# Designing a minibinder for a pyridoxamine 5'-phosphate oxidase family protein

The target is a pyridoxamine 5'-phosphate oxidase family protein from Actinomycetota.

Target sequence: MPKPHELDLPTCERLLWRGAFGRVGMVSPRGPEIVPVNYAVHGQAVLVHTAADGILARHANGADLVFEVDAVDHDYWRGFSVVARGRGELLDSLPEGATPPRAWAGGERRQVLRIAWSELTGRAVGRATGLETLLPVHRAFG

Starting binder sequence: RTVKEITDEEVDKAAERMKDDKDKALLKKTFADFKKEHGKDMKMDDMMSVLLKNMNKFTKADREVVLDAMDAMEAKQ

Backbone model:
Amino acid sequence: MPKPHELDLPTCERLLWRGAFGRVGMVSPRGPEIVPVNYAVHGQAVLVHTAADGILARHANGADLVFEVDAVDHDYWRGFSVVARGRGELLDSLPEGATPPRAWAGGERRQVLRIAWSELTGRAVGRATGLETLLPVHRAFG
Amino acid sequence: RTVKEITDEEVDKAAERMKDDKDKALLKKTFADFKKEHGKDMKMDDMMSVLLKNMNKFTKADREVVLDAMDAMEAKQ
Repeated sequence: MPKPHELDLPTCERLLWRGAFGRVGMVSPRGPEIVPVNYAVHGQAVLVHTAADGILARHANGADLVFEVDAVDHDYWRGFSVVARGRGELLDSLPEGATPPRAWAGGERRQVLRIAWSELTGRAVGRATGLETLLPVHRAFG
Repeated sequence: RTVKEITDEEVDKAAERMKDDKDKALLKKTFADFKKEHGKDMKMDDMMSVLLKNMNKFTKADREVVLDAMDAMEAKQ
């Protein structure tokens, strides 16, 4: 079994720019939360659409957040994860020049959660080249 | 192969693939400025950092071309 290794910052950033789906980790009054989300990158921040009455809208503003994206290929024992840590900020609209995160079906009442990362780390298992090929091709999925 | 040879090759390939003429100009200017600033001391990580800093200035379609170029540079390093 291959041993994990640390990814450098530019590799972490490239993988974030390639992906479109991840999860936000946070603490709410009921304890730890993991919220699956579509995302986009803008500058050095992750942008997420969130439902206006959802857990992120209620608790993420001003909170310390973790955002994570990963991909694995069990057949070849390859995978990576990238973790961004930062404070959440709820916005009324997308920043200028931002590409919107892919929208899930339904719902138009959305806020934008911005996570400007103060820390970006990543780890991989297996061959370090070609990690981007593990991420789904969003054009092929619609 | 040198950093200059690899980056020259991949930037040329990326420019040929780009859809937006303003994006082609931006890529070429960004790389020209990088070469002028770094000269003999060009490093791949510095080039990638400059491209990432400018990523939001490209159209969405041409961002994928830039990412492909960076992945190709990494693979050939």

Every structure and outcome here comes from computational prediction, not laboratory measurement.

## Met48 to Gln and Asn54 to Gln

With these two changes in the binder's helix 3, the design is predicted to bind better than the starting sequence. Met48 only grazes the target's Arg14, whereas Gln48 forms a hydrogen bond with it. An amide oxygen suits arginine's donor groups, and position 54 makes no steady contact in either form, so Gln48 is the likelier cause. Both changes are kept, and this design becomes the reference, the best so far, on which the next is built.

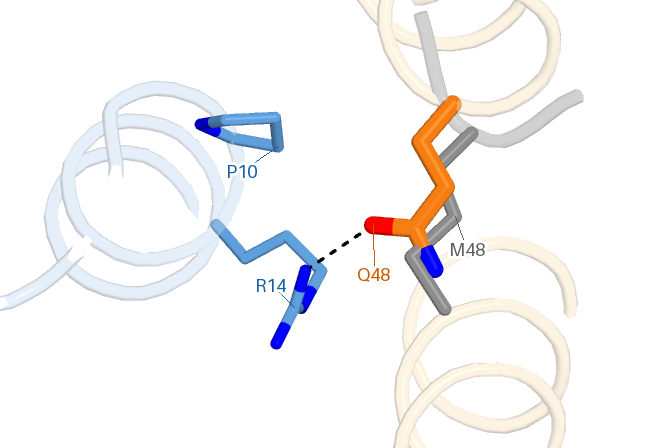
Met48 to Gln near the target's Pro10 and Arg14, with the old side chain gray, the new one orange and target residues blue. Only one of the repeated predictions is pictured each time, with dashes for its possible hydrogen bonds; only those that persist from model to model count as bonds in the text.

## Leu67 to Ala and Asp71 to Gln

Set against the reference, this design's predicted affinity falls far behind, and no reliable complex emerges. In the reference, Leu67 in helix 4 rests against the target's Arg14, Trp17 and Arg18, while Asp71 forms salt bridges with both arginines. Alanine offers less hydrophobic surface and glutamine has no charge, so either loss could be responsible.

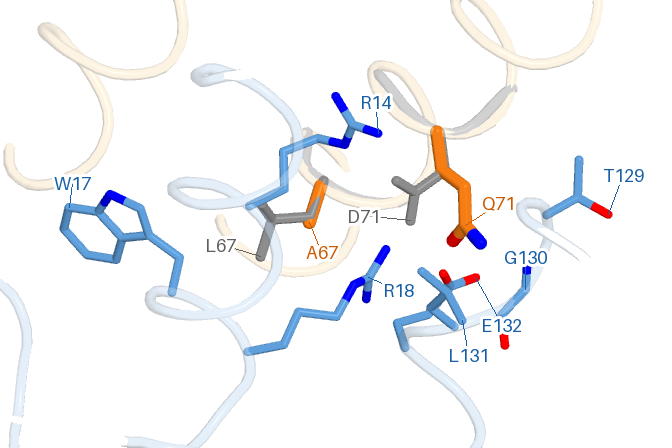
Leu67 to Ala and Asp71 to Gln, overlaid on the earlier pose near the target's Arg14, Trp17, Arg18 and Glu132.

## Thr7 to Phe, Gln48 to Met, Arg63 to Gln and Met70 to Leu

These changes are predicted to weaken binding greatly. Restoring Met48 removes the hydrogen bond to the target's Arg14. In helix 4, Arg63 lies against the target's Trp17 and hydrogen-bonds to its Thr99, but Gln63 merely brushes Trp17. The binder's Leu70 still meets the target's Arg14, though Leu67 no longer does, and position 7 stays clear of the interface. Several small losses may be adding up.

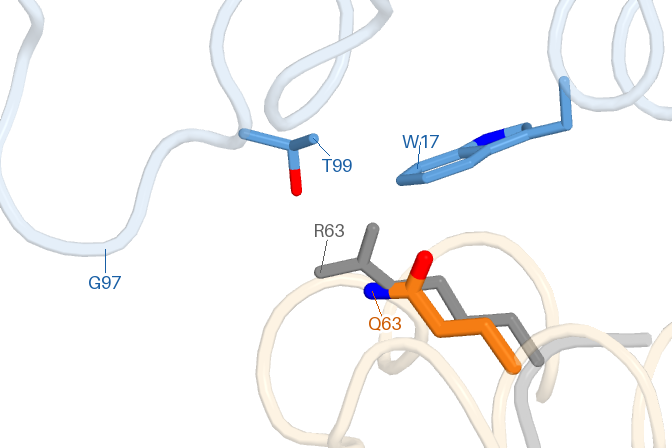
Arg63 to Gln near the target's Trp17, Gly97 and Thr99.

## Leu67 to Gly and Asp71 to Gly

Placed in the reference, the two glycines shift predicted binding sharply for the worse, leaving no dependable pose. They strip away the side chains that engage the target's Arg14, Trp17 and Arg18. Glycine also tends to destabilize helices, which may compound the loss.

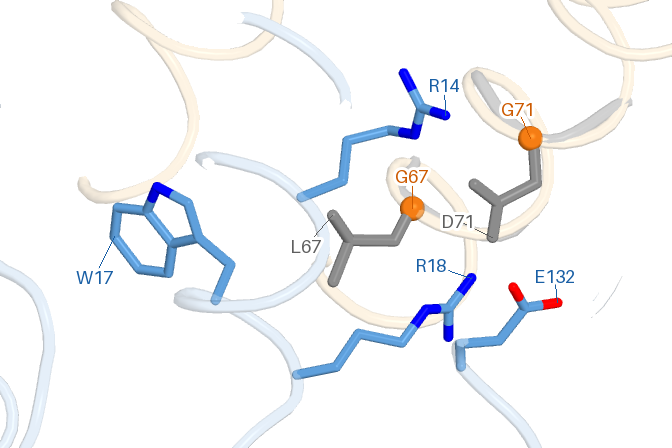
Leu67 to Gly and Asp71 to Gly, overlaid on the earlier pose near the target's Arg14, Trp17, Arg18 and Glu132.

## Val11 to Met, Arg63 to Gln and Ala72 to Glu

This design is predicted to bind worse. Binder positions 11 and 72 make no steady target contact before or after, while Gln63 again gives up the hydrogen bond to the target's Thr99 and most of the contact with its Trp17. That is the visible loss, although the other changes could act through the binder's fold or charge.

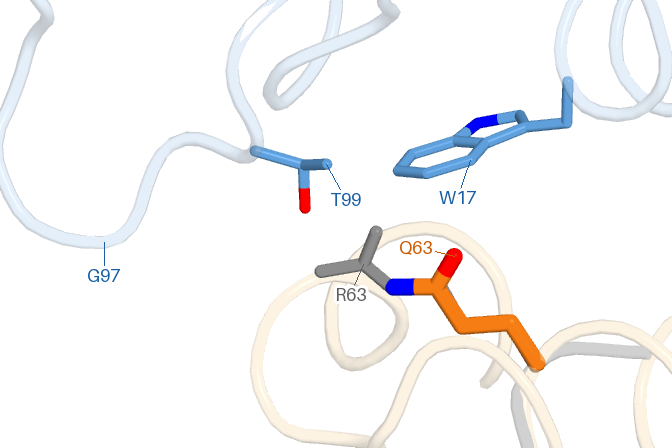
Arg63 to Gln beside the target's Trp17, Gly97 and Thr99.

## Leu52 to Phe and Leu67 to Phe

The computed affinity comes out far behind the reference, with no trustworthy pose. In the reference, Leu52 in helix 3 sits against the target's Pro10 and Glu13, and Leu67 against its Arg14, Trp17 and Arg18. Phenylalanine remains hydrophobic but is larger and flatter, which suggests a problem of shape at one or both sites.

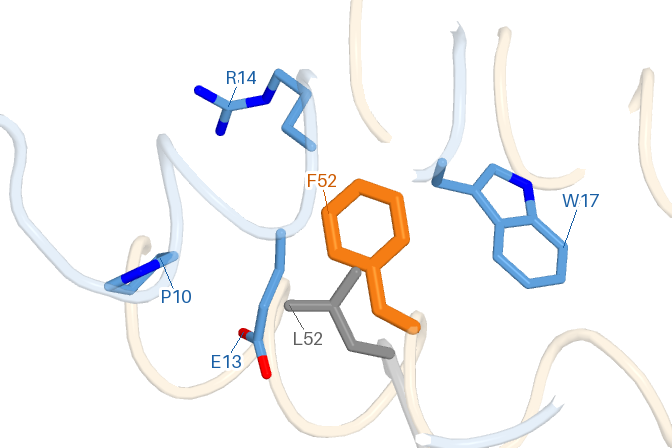
Leu52 to Phe near the target's Pro10, Glu13, Arg14 and Trp17.

## Arg63 to Gln, Glu64 to Ile and Glu74 to Lys

These three helix 4 changes are predicted to strengthen binding. Glu74 sits close to the target's Asp8, and lysine turns that repulsion into a salt bridge. The binder's Gln48 also gains hydrogen bonds to the target's Glu13 and Pro10 backbone, and its Asp45 no longer crowds the target's Asp8.

There are losses too: Ile64 gives up a salt bridge to the target's Arg18, and Gln63 again scarcely reaches its Trp17. Arg63 and Glu64 thus appear dispensable in this setting. The charge reversal is a plausible source of the gain, though it is not isolated. All three changes enter the reference.

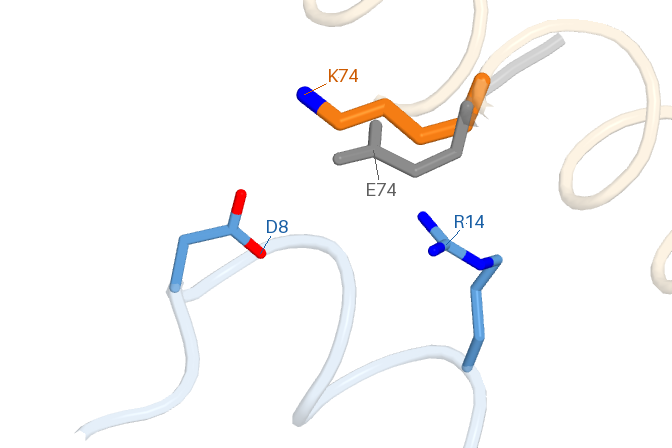
Glu74 to Lys near the target's Asp8 and Arg14.

## Gln48 to Arg and Gln63 to Met

In the new reference, this pair shifts modelled binding very unfavorably, and no convincing pose remains. Gln48 can both donate and accept hydrogen bonds, which suits the target's Pro10 backbone, Glu13 and Arg14. Arginine's side chain only donates, and would put positive charge beside the target's Arg14. Gln63 has little contact to lose, so position 48 is the stronger suspect.

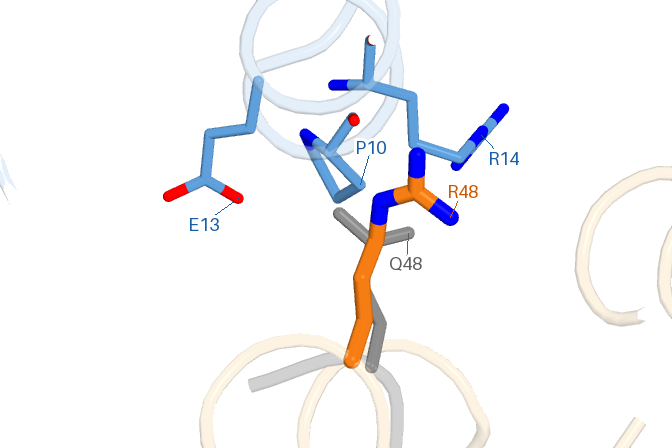
Gln48 to Arg, overlaid on the earlier pose near the target's Pro10, Glu13 and Arg14.

## Ile64 to Asp, Asp71 to Glu and Lys74 to Glu

This more acidic design is predicted to bind far worse. Glu71 keeps aspartate's charge but loses the salt bridges to the target's Arg14 and Arg18 while remaining near its Glu132, suggesting that length matters. Glu74 pairs with the target's Arg14 but restores the repulsion with its Asp8. Asp64 only grazes the target's Arg18, and Gln48 loses two hydrogen bonds.

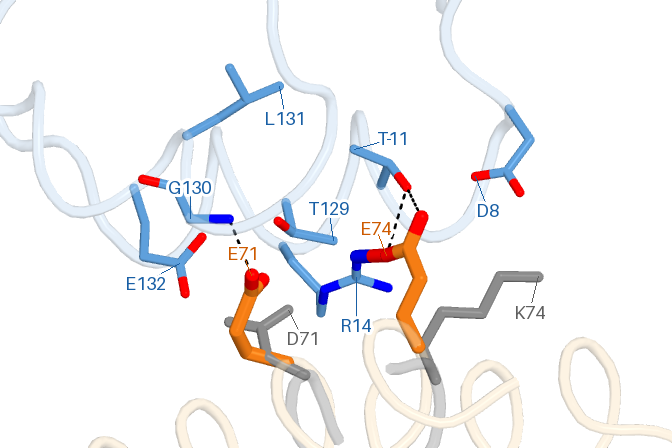
Asp71 to Glu and Lys74 to Glu near the target's Asp8, Arg14 and Glu132.

## Met55 to Tyr, Asn56 to Phe, Ala61 to His and Leu67 to Tyr

Predicted affinity trails the reference by a wide margin, and the binder cannot be placed reliably. In the reference, Met55 and Asn56 in helix 3 join Leu67 around the target's Trp17, while Ala61 makes no steady contact. Asn56 also hydrogen-bonds to the backbone of the target's Val41 and Gly43, which a phenylalanine side chain cannot do. Three new rings around Trp17 may also be too many.

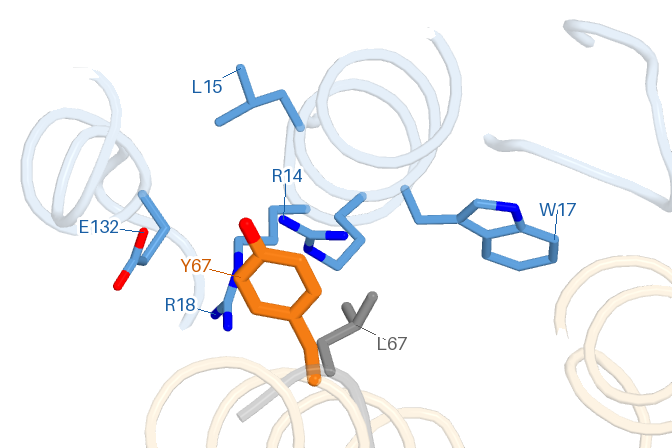
Leu67 to Tyr, overlaid on the earlier pose near the target's Arg14, Trp17 and Arg18.

## Leu52 to Trp and Lys74 to Gln

The calculations predict much weaker binding for this pair and give no dependable complex. In the reference, Leu52 now lies against the target's Glu13 and Trp17, where tryptophan may be too bulky. Neutral Gln74 cannot replace lysine's salt bridge to the target's Asp8.

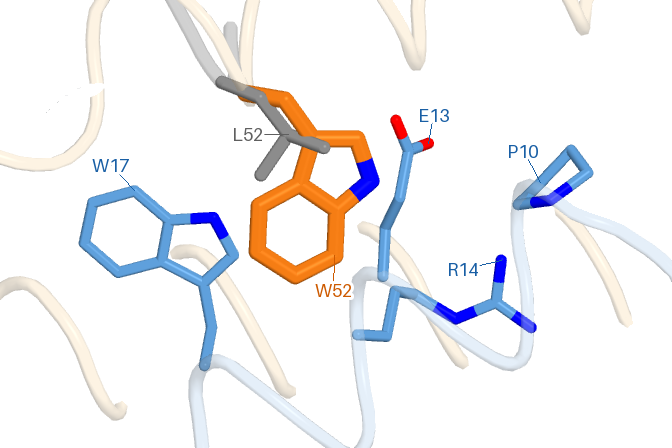
Leu52 to Trp, overlaid on the earlier pose near the target's Pro10, Glu13, Arg14 and Trp17.

## Arg1 to Gln, Lys40 to Pro, Thr59 to Ser and Ala69 to Met

Added to the reference, these changes shift predicted binding favorably. Binder positions 1, 40 and 59 lie in loops and position 69 in helix 4. None touches the target steadily before or after, so contacts do not explain the gain. All four are carried into the new reference.

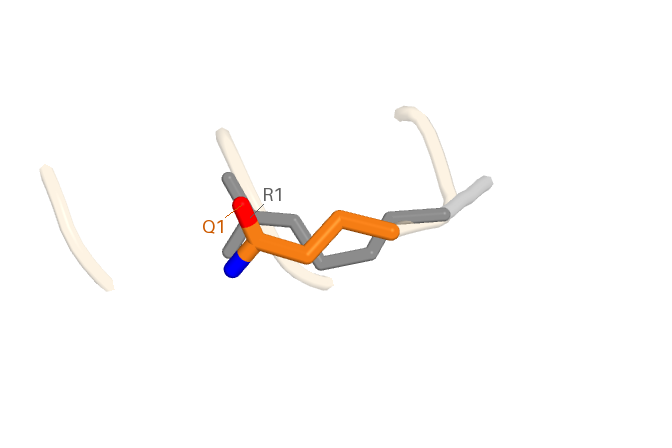
Arg1 to Gln, with no target residue close enough to be drawn.

## Leu52 to Phe, Asn56 to Phe and Leu67 to Phe

This design is predicted to bind far worse and finds no reliable pose. All three original residues touch the target's Trp17. Although aromatic rings can stack with tryptophan, here they probably crowd the site, and Phe56 also forfeits asparagine's hydrogen bonds to the target backbone.

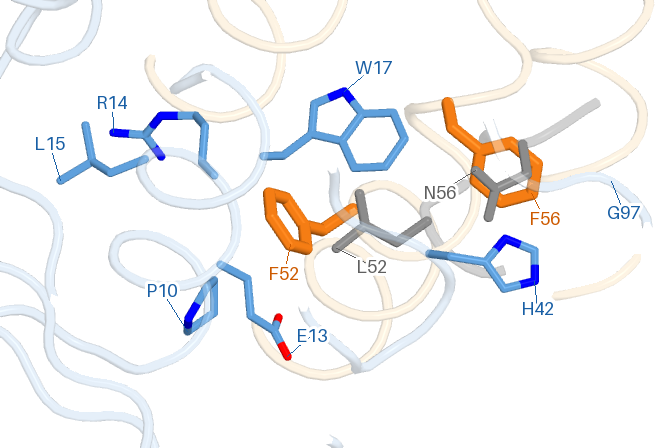
Leu52 to Phe and Asn56 to Phe near the target's Glu13, Arg14, Trp17 and His42.

## Leu52 to Phe, Ile64 to Thr and Met70 to Tyr

Modelled affinity ends up far behind the reference. Phe52 keeps leucine's contacts and adds the target's Arg14, against which Tyr70 rests as Met70 did. Position 64 remains marginal. However, the binder's Leu67 loses contact with Arg14, and Lys74 trades its salt bridge to the target's Asp8 for a repulsive approach to Arg14. The rings seem to fit at their neighbors' expense.

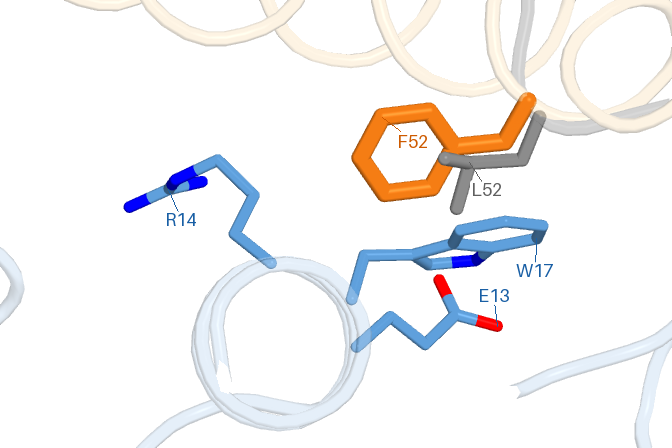
Leu52 to Phe near the target's Glu13, Arg14 and Trp17.

## Leu52 to Tyr, Asn56 to Tyr, Asp68 to Lys and Asp71 to Glu

This combination is predicted to weaken binding severely, with no credible pose. In the reference, Asp68 in helix 4 forms a salt bridge with the target's Arg18, which lysine would repel. The design also lengthens the acid at position 71 and adds two rings beside the target's Trp17, so no single cause stands out.

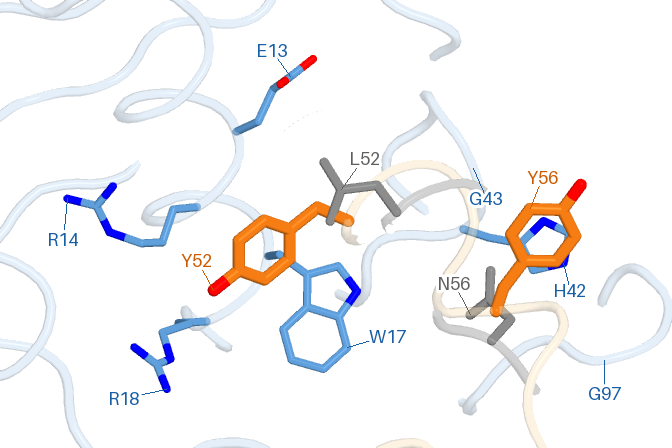
Leu52 to Tyr and Asn56 to Tyr near the target's Glu13, Trp17, His42 and Gly43.

## Asn56 to Gln, Lys60 to Glu and Ile64 to Thr

Introduced into the reference, these changes move predicted binding far in the unfavorable direction. Gln56 is just one methylene longer than asparagine, yet it loses the hydrogen bonds to the target's Val41 and Gly43 backbone and only skims its Trp17. The binder's Gln48 loses two hydrogen bonds, and Thr64 has no steady contact. In helix 4, Glu60 gains a salt bridge to the target's Arg102 where lysine had no steady partner, but this apparently cannot compensate.

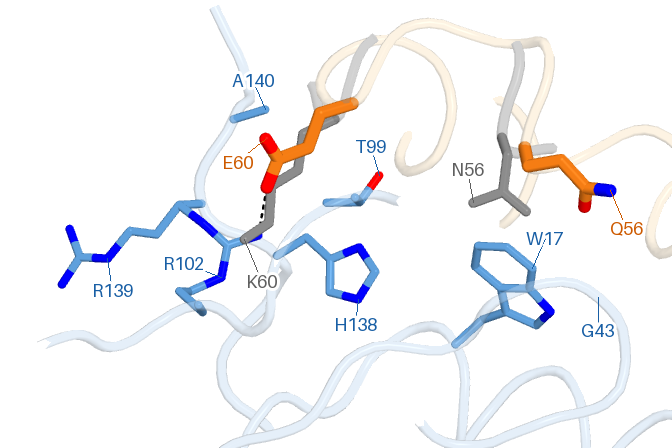
Asn56 to Gln and Lys60 to Glu near the target's Trp17, Gly43 and Arg102.

## Met55 to Phe, Lys60 to Ile, Leu67 to Trp and Met70 to Gln

Much poorer binding is predicted for this design, which lacks a dependable pose. Phe55 and Trp67 put rigid rings where smaller aliphatic side chains meet the target's Trp17, and Gln70 makes the contact with its Arg14 more polar. Lys60 has no steady contact to lose. Crowding is a reasonable but unconfirmed explanation.

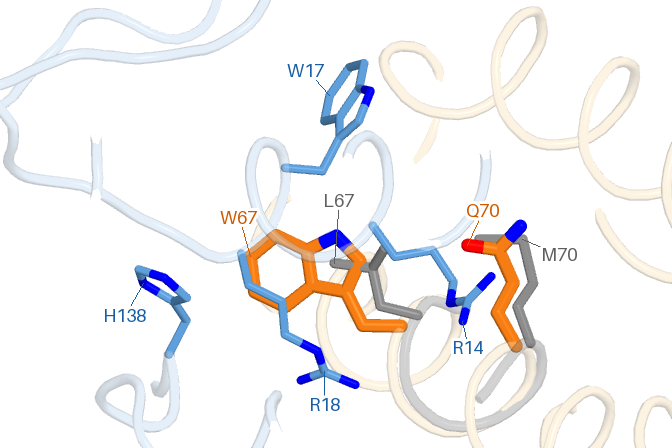
Leu67 to Trp and Met70 to Gln, overlaid on the earlier pose near the target's Arg14, Trp17 and Arg18.

## Lys60 to Phe and Met70 to Trp

Against the reference, expected affinity is far lower, and no reliable complex forms in the model. Flexible Met70 can adapt to the target's Arg14 in a way tryptophan may not. Phe60 also adds hydrophobic bulk at a position with no steady partner.

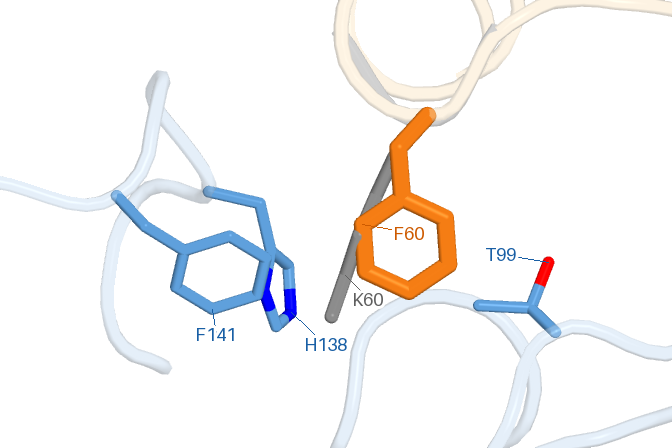
Lys60 to Phe, overlaid on the earlier pose near the target's Thr99, His138 and Phe141.

## Gln48 to Val, Asn56 to Asp, Ala61 to Glu and Lys74 to Gln

These changes are predicted to weaken binding greatly. Val48 loses all of glutamine's hydrogen bonds, Gln74 loses the salt bridge to the target's Asp8, and Glu61 finds no partner. Asp56 hydrogen-bonds to the target's His42 and Gly43 but loses its Val41 and Trp17 contacts, perhaps partly because a carboxylate lacks asparagine's donor group.

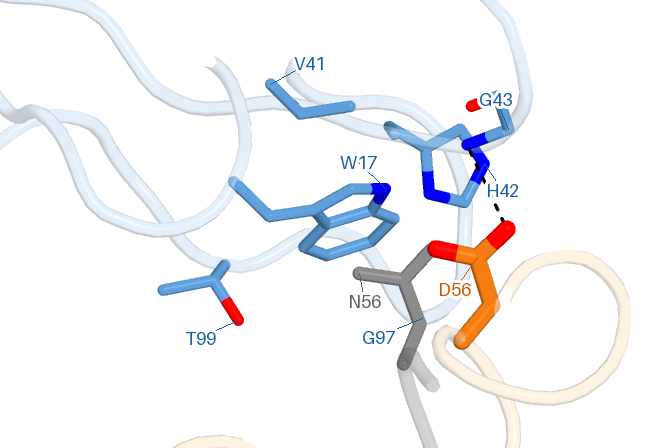
Asn56 to Asp near the target's Trp17, Val41, His42 and Gly43.

## The final design

The best design is the reference formed by Arg1 to Gln, Lys40 to Pro, Thr59 to Ser and Ala69 to Met. It also carries Gln48, Gln54, Gln63, Ile64 and Lys74 from earlier designs. It is predicted to bind far better than the starting binder, through a confidently modelled interface.

Final binder sequence: QTVKEITDEEVDKAAERMKDDKDKALLKKTFADFKKEHGPDMKMDDMQSVLLKQMNKFSKADQIVVLDMMDAMKAKQ

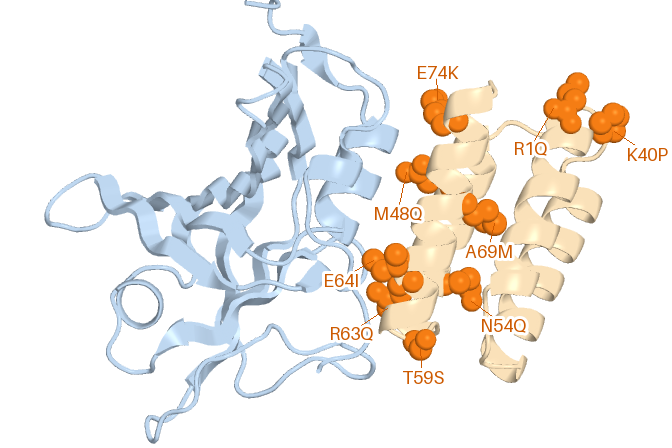
The final complex, with the target pale blue, the binder pale orange and side chains that differ from the start as orange spheres.

## What this target wants from a binder

The predictions favor a binder whose helices 3 and 4 cover the target helix bearing Glu13, Arg14, Trp17 and Arg18. Because changes always come in groups, each positional preference is an inference.

At the center, they favor aliphatic side chains: binder Leu52, Met55 and Leu67 around the target's Trp17, and Met70 against its Arg14. Around these, they favor polar groups of the right length and charge. Binder Gln48 hydrogen-bonds to the target's Pro10, Glu13 and Arg14, and Asn56 to the backbone of its Val41 and Gly43. Binder Asp68 pairs with the target's Arg18, Asp71 with both arginines, and Lys74 with Asp8.

The predictions disfavor aromatic rings at the central binder positions or at 56, shrinking Leu67, replacing Gln48, and lengthening Asn56 or Asp71. They also argue against placing like charges opposite the target's Asp8, Arg14 or Arg18. Binder positions 63 and 64 appear more forgiving, and positions away from the interface are worth exploring.